Student: What stands out at this site on the target, a DUF167 domain-containing protein from the Patescibacteria group?

Tutor: A phenylalanine at the very start of its chain, on a strand facing our 92-residue minibinder. Every structure and outcome here is a model's prediction, not a laboratory measurement.

Student: The target sequence is: MFIKTKPQSKNVGVEKIDDTHFVVSVKEAPERGKANDGVRRALADHFGVSRSSVVILAGHTARNKIVEIS

The starting binder is: SNEGLSPAEIRARNRQGKKDAIVTLRIMRRPFPKAARFLRRQIRLAERARSRGGAALYEAMFAAYERAVRNGGRMSDADKASVRRHIRRARQ

Folding the sequences together gives this model.
Amino acid sequence: MFIKTKPQSKNVGVEKIDDTHFVVSVKEAPERGKANDGVRRALADHFGVSRSSVVILAGHTARNKIVEIS
Amino acid sequence: SNEGLSPAEIRARNRQGKKDAIVTLRIMRRPFPKAARFLRRQIRLAERARSRGGAALYEAMFAAYERAVRNGGRMSDADKASVRRHIRRARQ
């Protein structure tokens, strides 16, 4: 799935754009991949899965990420 | 943006961006073999030029993969031109 990250947001949240596209708002700063744990946490909560099931495949230091739920 | 990042942080981001571009290419290889072949050539050209623009390269690969999913694996001339522009920026 394709993830666009909104870092430094007041509210943590997940917006479904379509079946393959999500916008994830996190409180963490964008630098050096600090938002990655926030993204994994938000997606895990949204899909009702463990955080370890949420794998960032690509885009570790980018706003645009490719993520797999395994 | 690079604002507020040290030179070392910028280099690390670009190294990670290049790794992420290669992973994106591997993901694309089975569903979109023709698009993946074109993109692999662009990554190899960027490597030969000792490109500093790995973050920009990743963004180009992400956009190409996302559009390939949307378009059934075809790359338009505009998509190809966009990839080539990112390679040119990476040389600078």

Each mutant is compared with the incumbent, the best design so far. Is the binder's D20Y with Y58E favourable or unfavourable for binding?

Tutor: Strongly unfavourable, by prediction. In binder helix 1, D20 hydrogen-bonds to target H60 and the G59 and H60 backbone. In helix 3, Y58 lies against target A58, G59, A62 and N64, also bonding to backbone. The mutant has no reliable pose, perhaps because both grips on that loop change together.

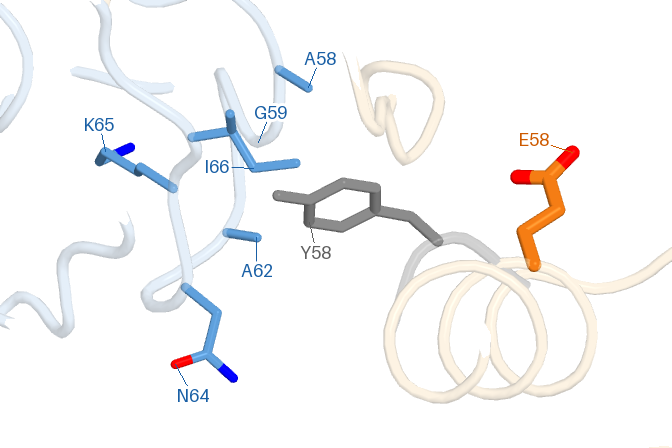
Y58E on the incumbent's pose near target A58, G59 and N64, with old side chains gray, new ones orange and target residues blue. Dashes in these pictures mark polar contacts in a single prediction; the discussion ignores those that don't recur across predictions.

Student: Would E9D with Q16M be a gain or a loss?

Tutor: A large predicted loss. In helix 1, E9 forms a salt bridge with target R32, and Q16 hydrogen-bonds to target H60. Aspartate has less reach and methionine lacks the amide, either of which might explain why no dependable complex emerges.

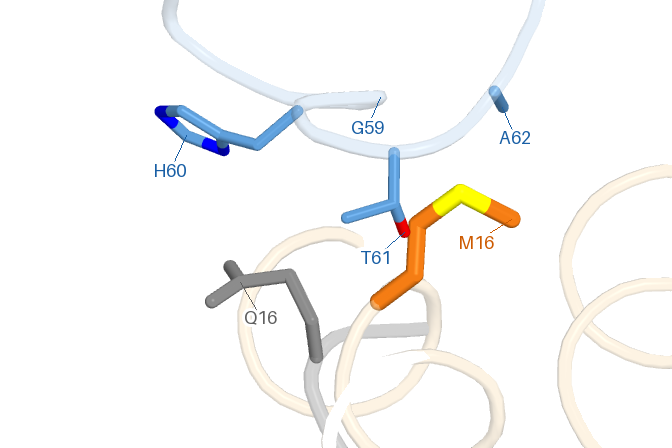
Q16M on the incumbent's pose near target H60 and T61.

Student: Does Y58R with V69I improve complementarity?

Tutor: No, predicted binding worsens greatly. Arginine replaces a flat ring with a flexible, charged chain, while isoleucine adds bulk where helix 3 meets target F2. The pose becomes uncertain, and either mutation could be responsible.

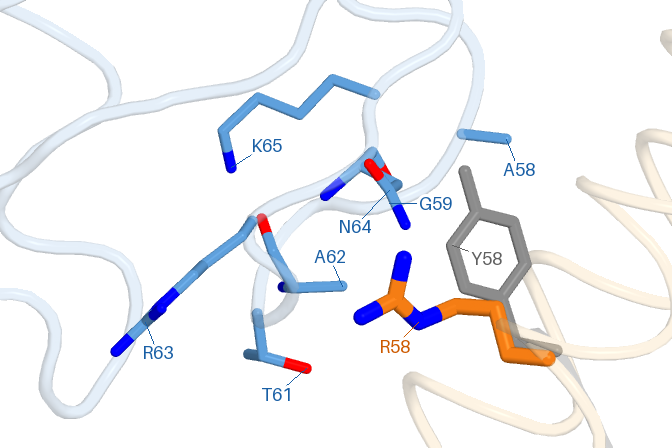
Y58R on the incumbent's pose near target G59, A62 and N64.

Student: Is Y58G with F62R favourable?

Tutor: It is predicted to be very unfavourable. Binder F62, in helix 3, packs against target F2, N64, K65 and I66. Removing both rings and putting a charge on that largely nonpolar patch plausibly explains the lack of a settled pose.

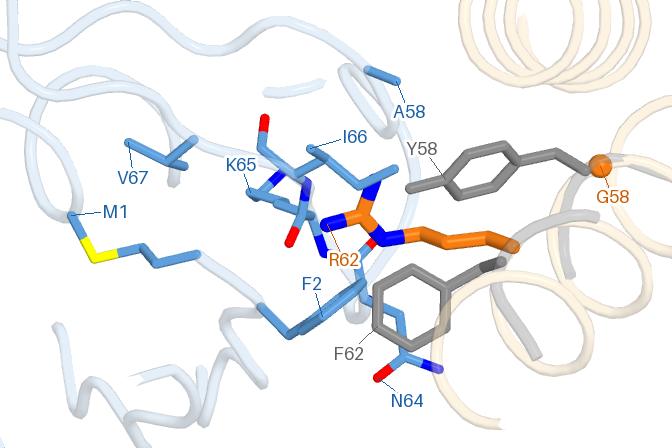
F62R and Y58G on the incumbent's pose near target F2, N64 and I66.

Student: I27F with Y65I: gain or loss?

Tutor: A predicted loss. Position 27, in helix 1, still touches target L57. In helix 3, Y65 covers target F2 and I66, but the smaller isoleucine reaches only F2. Binder R70 gains a salt bridge to target D18 and a hydrogen bond to H21, apparently without compensating.

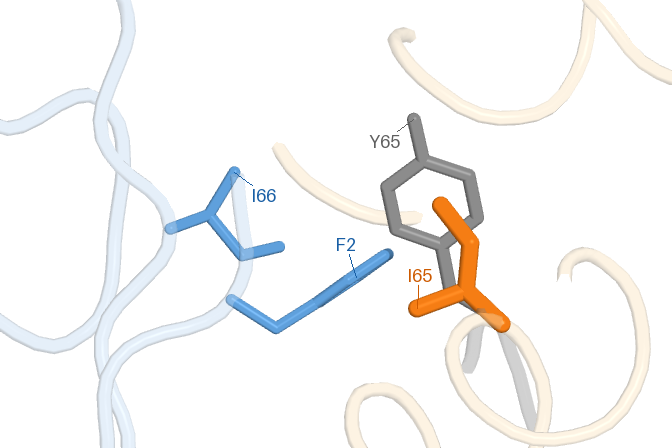
Y65I beside target F2 and I66.

Student: Does P33R with A35E improve the fit?

Tutor: No, expected binding is far worse, with no trustworthy pose. Neither binder loop residue has a steady target contact to begin with, so contacts don't explain it. Losing proline might unsettle the binder's fold.

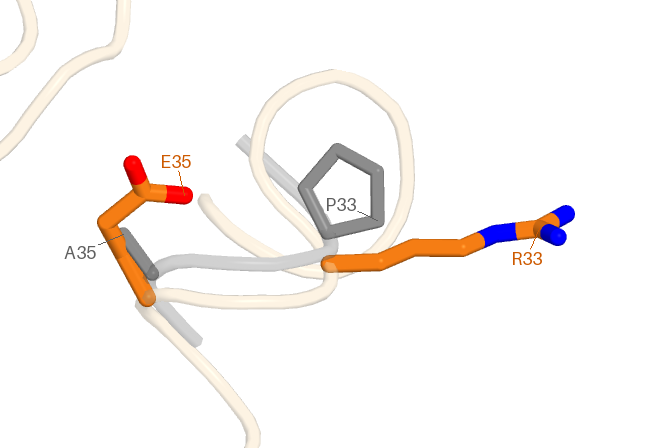
P33R and A35E on the incumbent's pose, with no target residue close enough to draw.

Student: Is F62A with E66L favourable or unfavourable?

Tutor: Heavily unfavourable in the model, which cannot place the binder reliably. Alanine gives up most of the surface F62 offers. Leucine cannot make the hydrogen bond that E66, a turn along helix 3, makes to target H21.

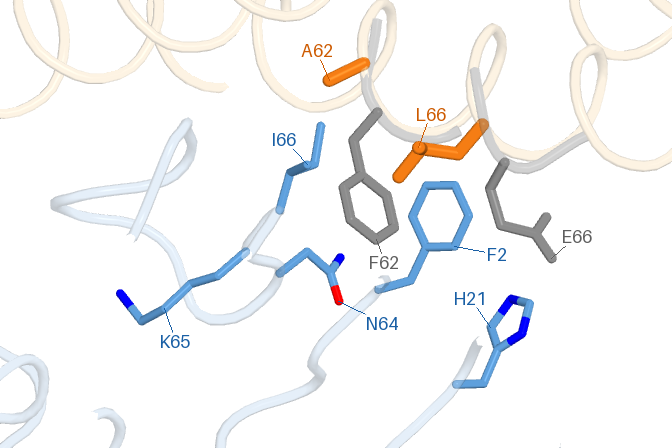
F62A and E66L on the incumbent's pose near target F2, H21 and I66.

Student: Would I27L with F62E be a gain?

Tutor: A steep predicted loss, leaving the pose unresolved. Leucine is a modest change beside target L57. I suspect the glutamate more, since burying a charge against target F2 and I66 is costly.

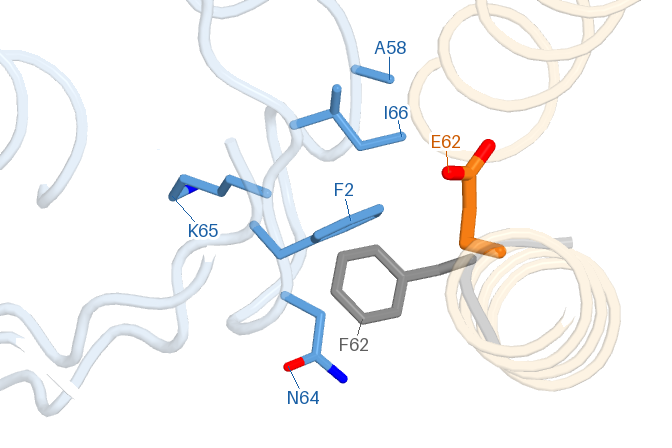
F62E on the incumbent's pose near target F2, K65 and I66.

Student: Does D20E with Y65H improve complementarity?

Tutor: No, modelled binding falls sharply, and no firm pose remains. Glutamate keeps the charge but may overshoot the target backbone at G59 and H60. Histidine offers target F2 and I66 a smaller, more polar ring.

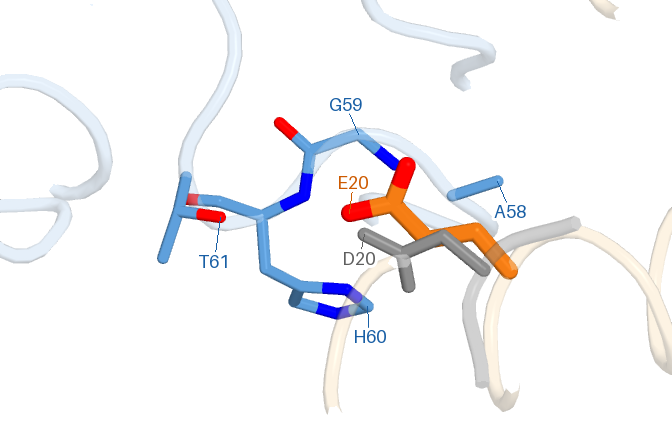
D20E on the incumbent's pose near target G59 and H60.

Student: Is F62L with R70P favourable?

Tutor: Very unfavourable, the prediction says, with no convincing pose. R70 only grazes target H21, but proline there could disrupt helix 3. That prevents us from judging leucine at 62 alone.

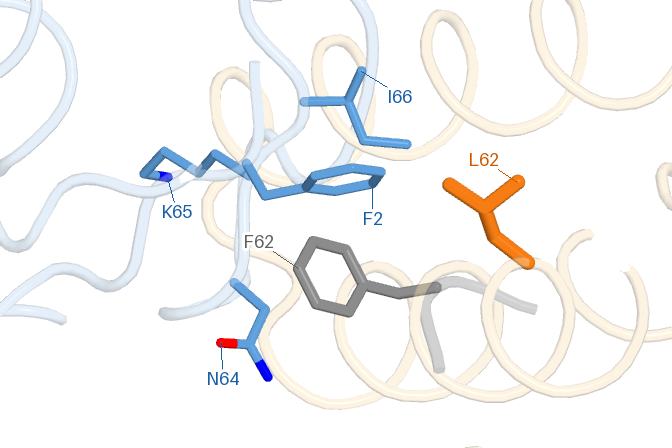
F62L on the incumbent's pose near target F2 and I66.

Student: Is D20Y with F62M a gain or a loss?

Tutor: A large computed loss, with the binder's placement uncertain. Methionine keeps position 62 nonpolar, whereas tyrosine replaces the compact carboxylate bonded to the target's H60 loop. Both D20Y mutants fare badly, though neither isolates it.

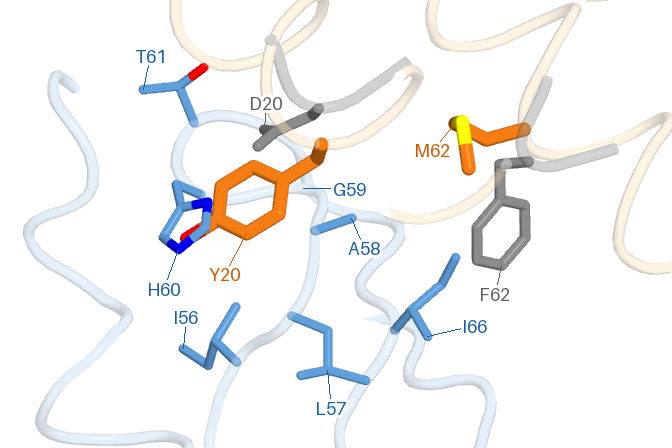
D20Y and F62M on the incumbent's pose near target G59, H60 and I66.

Student: Does Q16L with F62I improve the fit?

Tutor: No, predicted binding is much worse, and the binder sits differently. L16 leaves target H60 and T61 for G13, V14, E15, V23 and S25, while I62 keeps only I66. Losing the amide and the ring together may release the original arrangement.

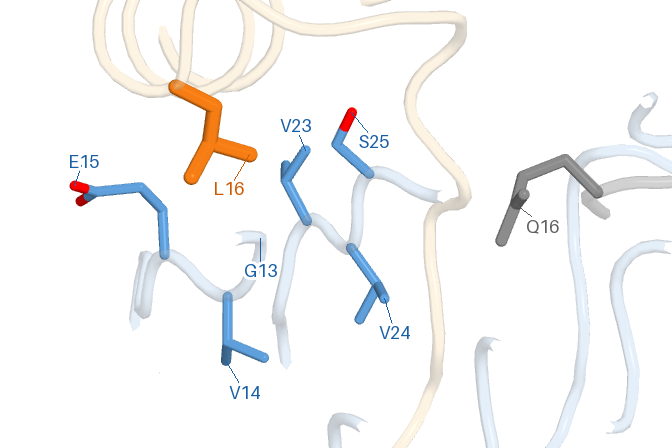
Q16L, with the incumbent laid onto the mutant's pose, near target V14, E15 and V23.

Student: Is R13K with F62M favourable or unfavourable?

Tutor: Favourable by prediction, so this becomes the incumbent. Position 13, in helix 1, just brushes target T61 either way. M62 loses target K65 but keeps F2, N64 and I66, so a flexible nonpolar chain seems able to serve here. The contacts don't explain the gain, but this points to D20Y as the trouble in the earlier F62M pairing.

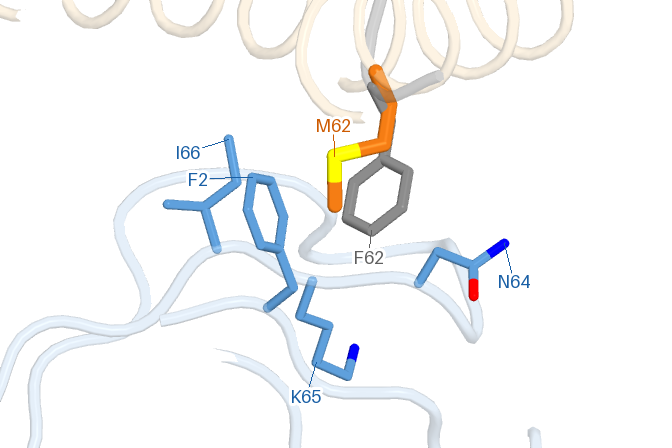
F62M beside target F2, N64, K65 and I66.

Student: Would A35Y with L39F be a gain or a loss?

Tutor: Neither; predicted binding is about the same, and the incumbent stays. These positions, in the binder's loop and helix 2, make no steady target contact before or after, so the added rings bring no lasting packing across the interface.

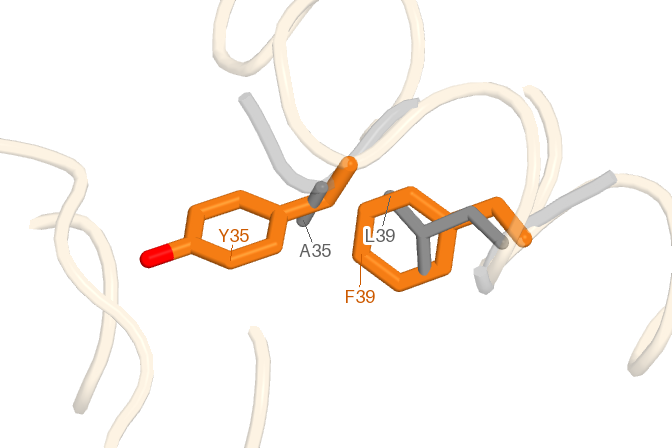
A35Y and L39F, with no target residue close enough to draw.

Student: Does A12Y with D20V improve complementarity?

Tutor: No, expected binding drops steeply, with no credible pose. A12, in helix 1, has no steady target contact. Valine cannot make D20's side-chain hydrogen bonds to the target loop, a likely cost, though the added tyrosine could also interfere.

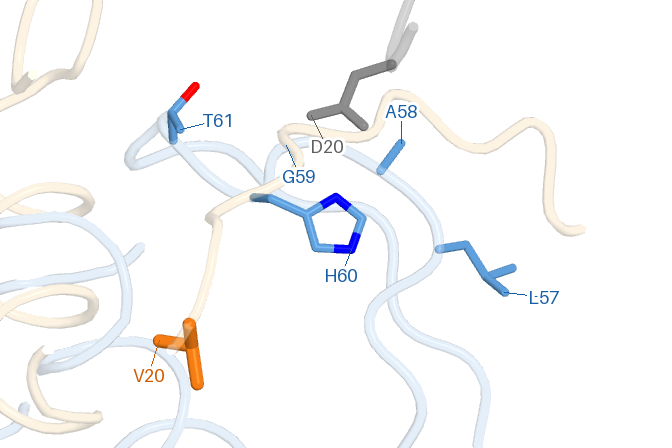
D20V on the incumbent's pose near target A58, G59 and H60.

Student: Is P31K with M62F favourable?

Tutor: Favourable in the model, and both mutations join R13K in the new incumbent. The restored ring regains target K65 alongside F2, N64 and I66. Position 31, in helix 1, has no steady target contact either way, though replacing proline might steady the helix. Neither mutation can take sole credit.

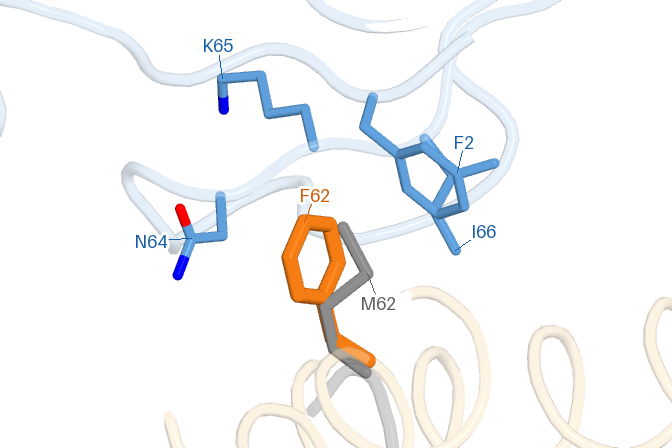
M62F beside target F2, N64, K65 and I66.

Student: E9V with K13R: gain or loss?

Tutor: Neither, by prediction, so the incumbent holds. Valine loses the salt bridge to target R32, and R13 only skims R32 and T61. The bridge looks dispensable here, which shifts suspicion toward Q16M in the earlier E9D pairing.

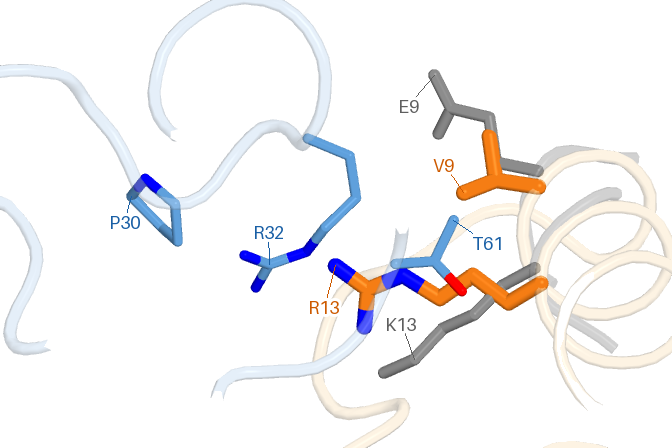
K13R and E9V near target P30, R32 and T61.

Student: Does V23I with I27F improve the fit?

Tutor: No, predicted binding worsens. In helix 1, position 23 still only grazes target L57 and A58, and position 27 still rests on L57. The extra bulk finds no new partner. Both I27F mutants lose ground, hinting that the ring fits poorly, though it never appears alone.

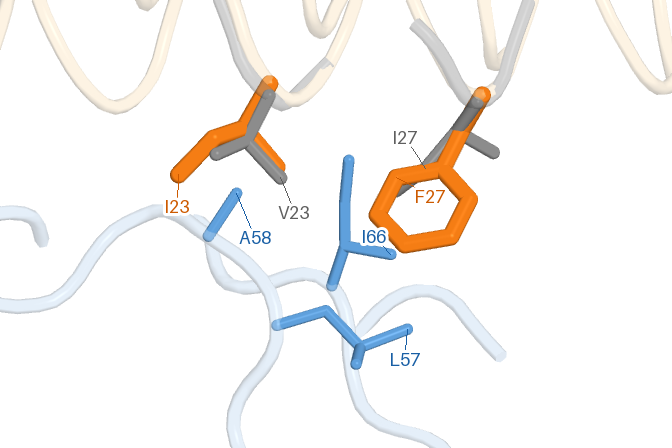
I27F and V23I beside target L57, A58 and I66.

Student: Is E66F with R70S favourable or unfavourable?

Tutor: Neither; the prediction looks neutral, and the incumbent stays. Both helix 3 residues lose their hydrogen bonds to target H21, while F66 keeps the packing on F2 and H21. Those bonds may matter little, or the ring may compensate.

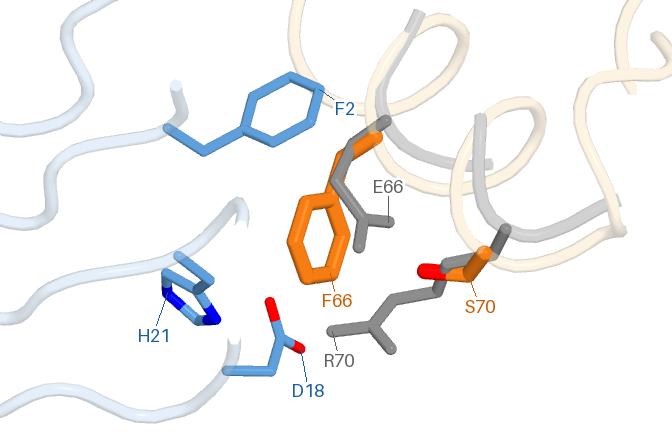
E66F and R70S near target F2, D18 and H21.

Student: Which design is best overall?

Tutor: The one carrying R13K and P31K, with F62 restored. Its predicted binding is far better than the start's and its interface is confidently modelled, although neither mutation adds a steady contact of its own.

Its sequence is: SNEGLSPAEIRAKNRQGKKDAIVTLRIMRRKFPKAARFLRRQIRLAERARSRGGAALYEAMFAAYERAVRNGGRMSDADKASVRRHIRRARQ

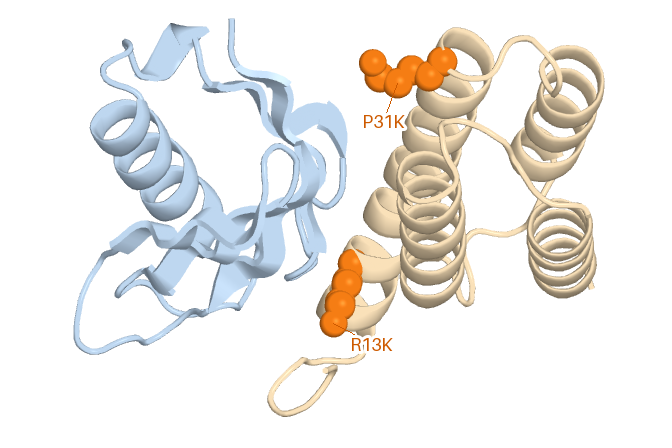
The final complex, with the target pale blue, the binder pale orange and side chains differing from the start as orange spheres.

Student: So what does this target want from a binder?

Tutor: The predictions favour covering two neighbouring surfaces, though paired mutations leave individual roles inferred. The target's G59 and H60 loop suits a short carboxylate at binder position 20, an amide at 16 and tyrosine at 58. The strand patch around target F2 and I66 suits phenylalanine or methionine at 62 and tyrosine at 65, with isoleucine at 27 against target L57.

The binder's polar links to target R32 and H21 look more negotiable. The predictions argue against charge or a tiny side chain at 62, replacing Q16, D20 or Y58, a ring at 27, and proline within helix 3.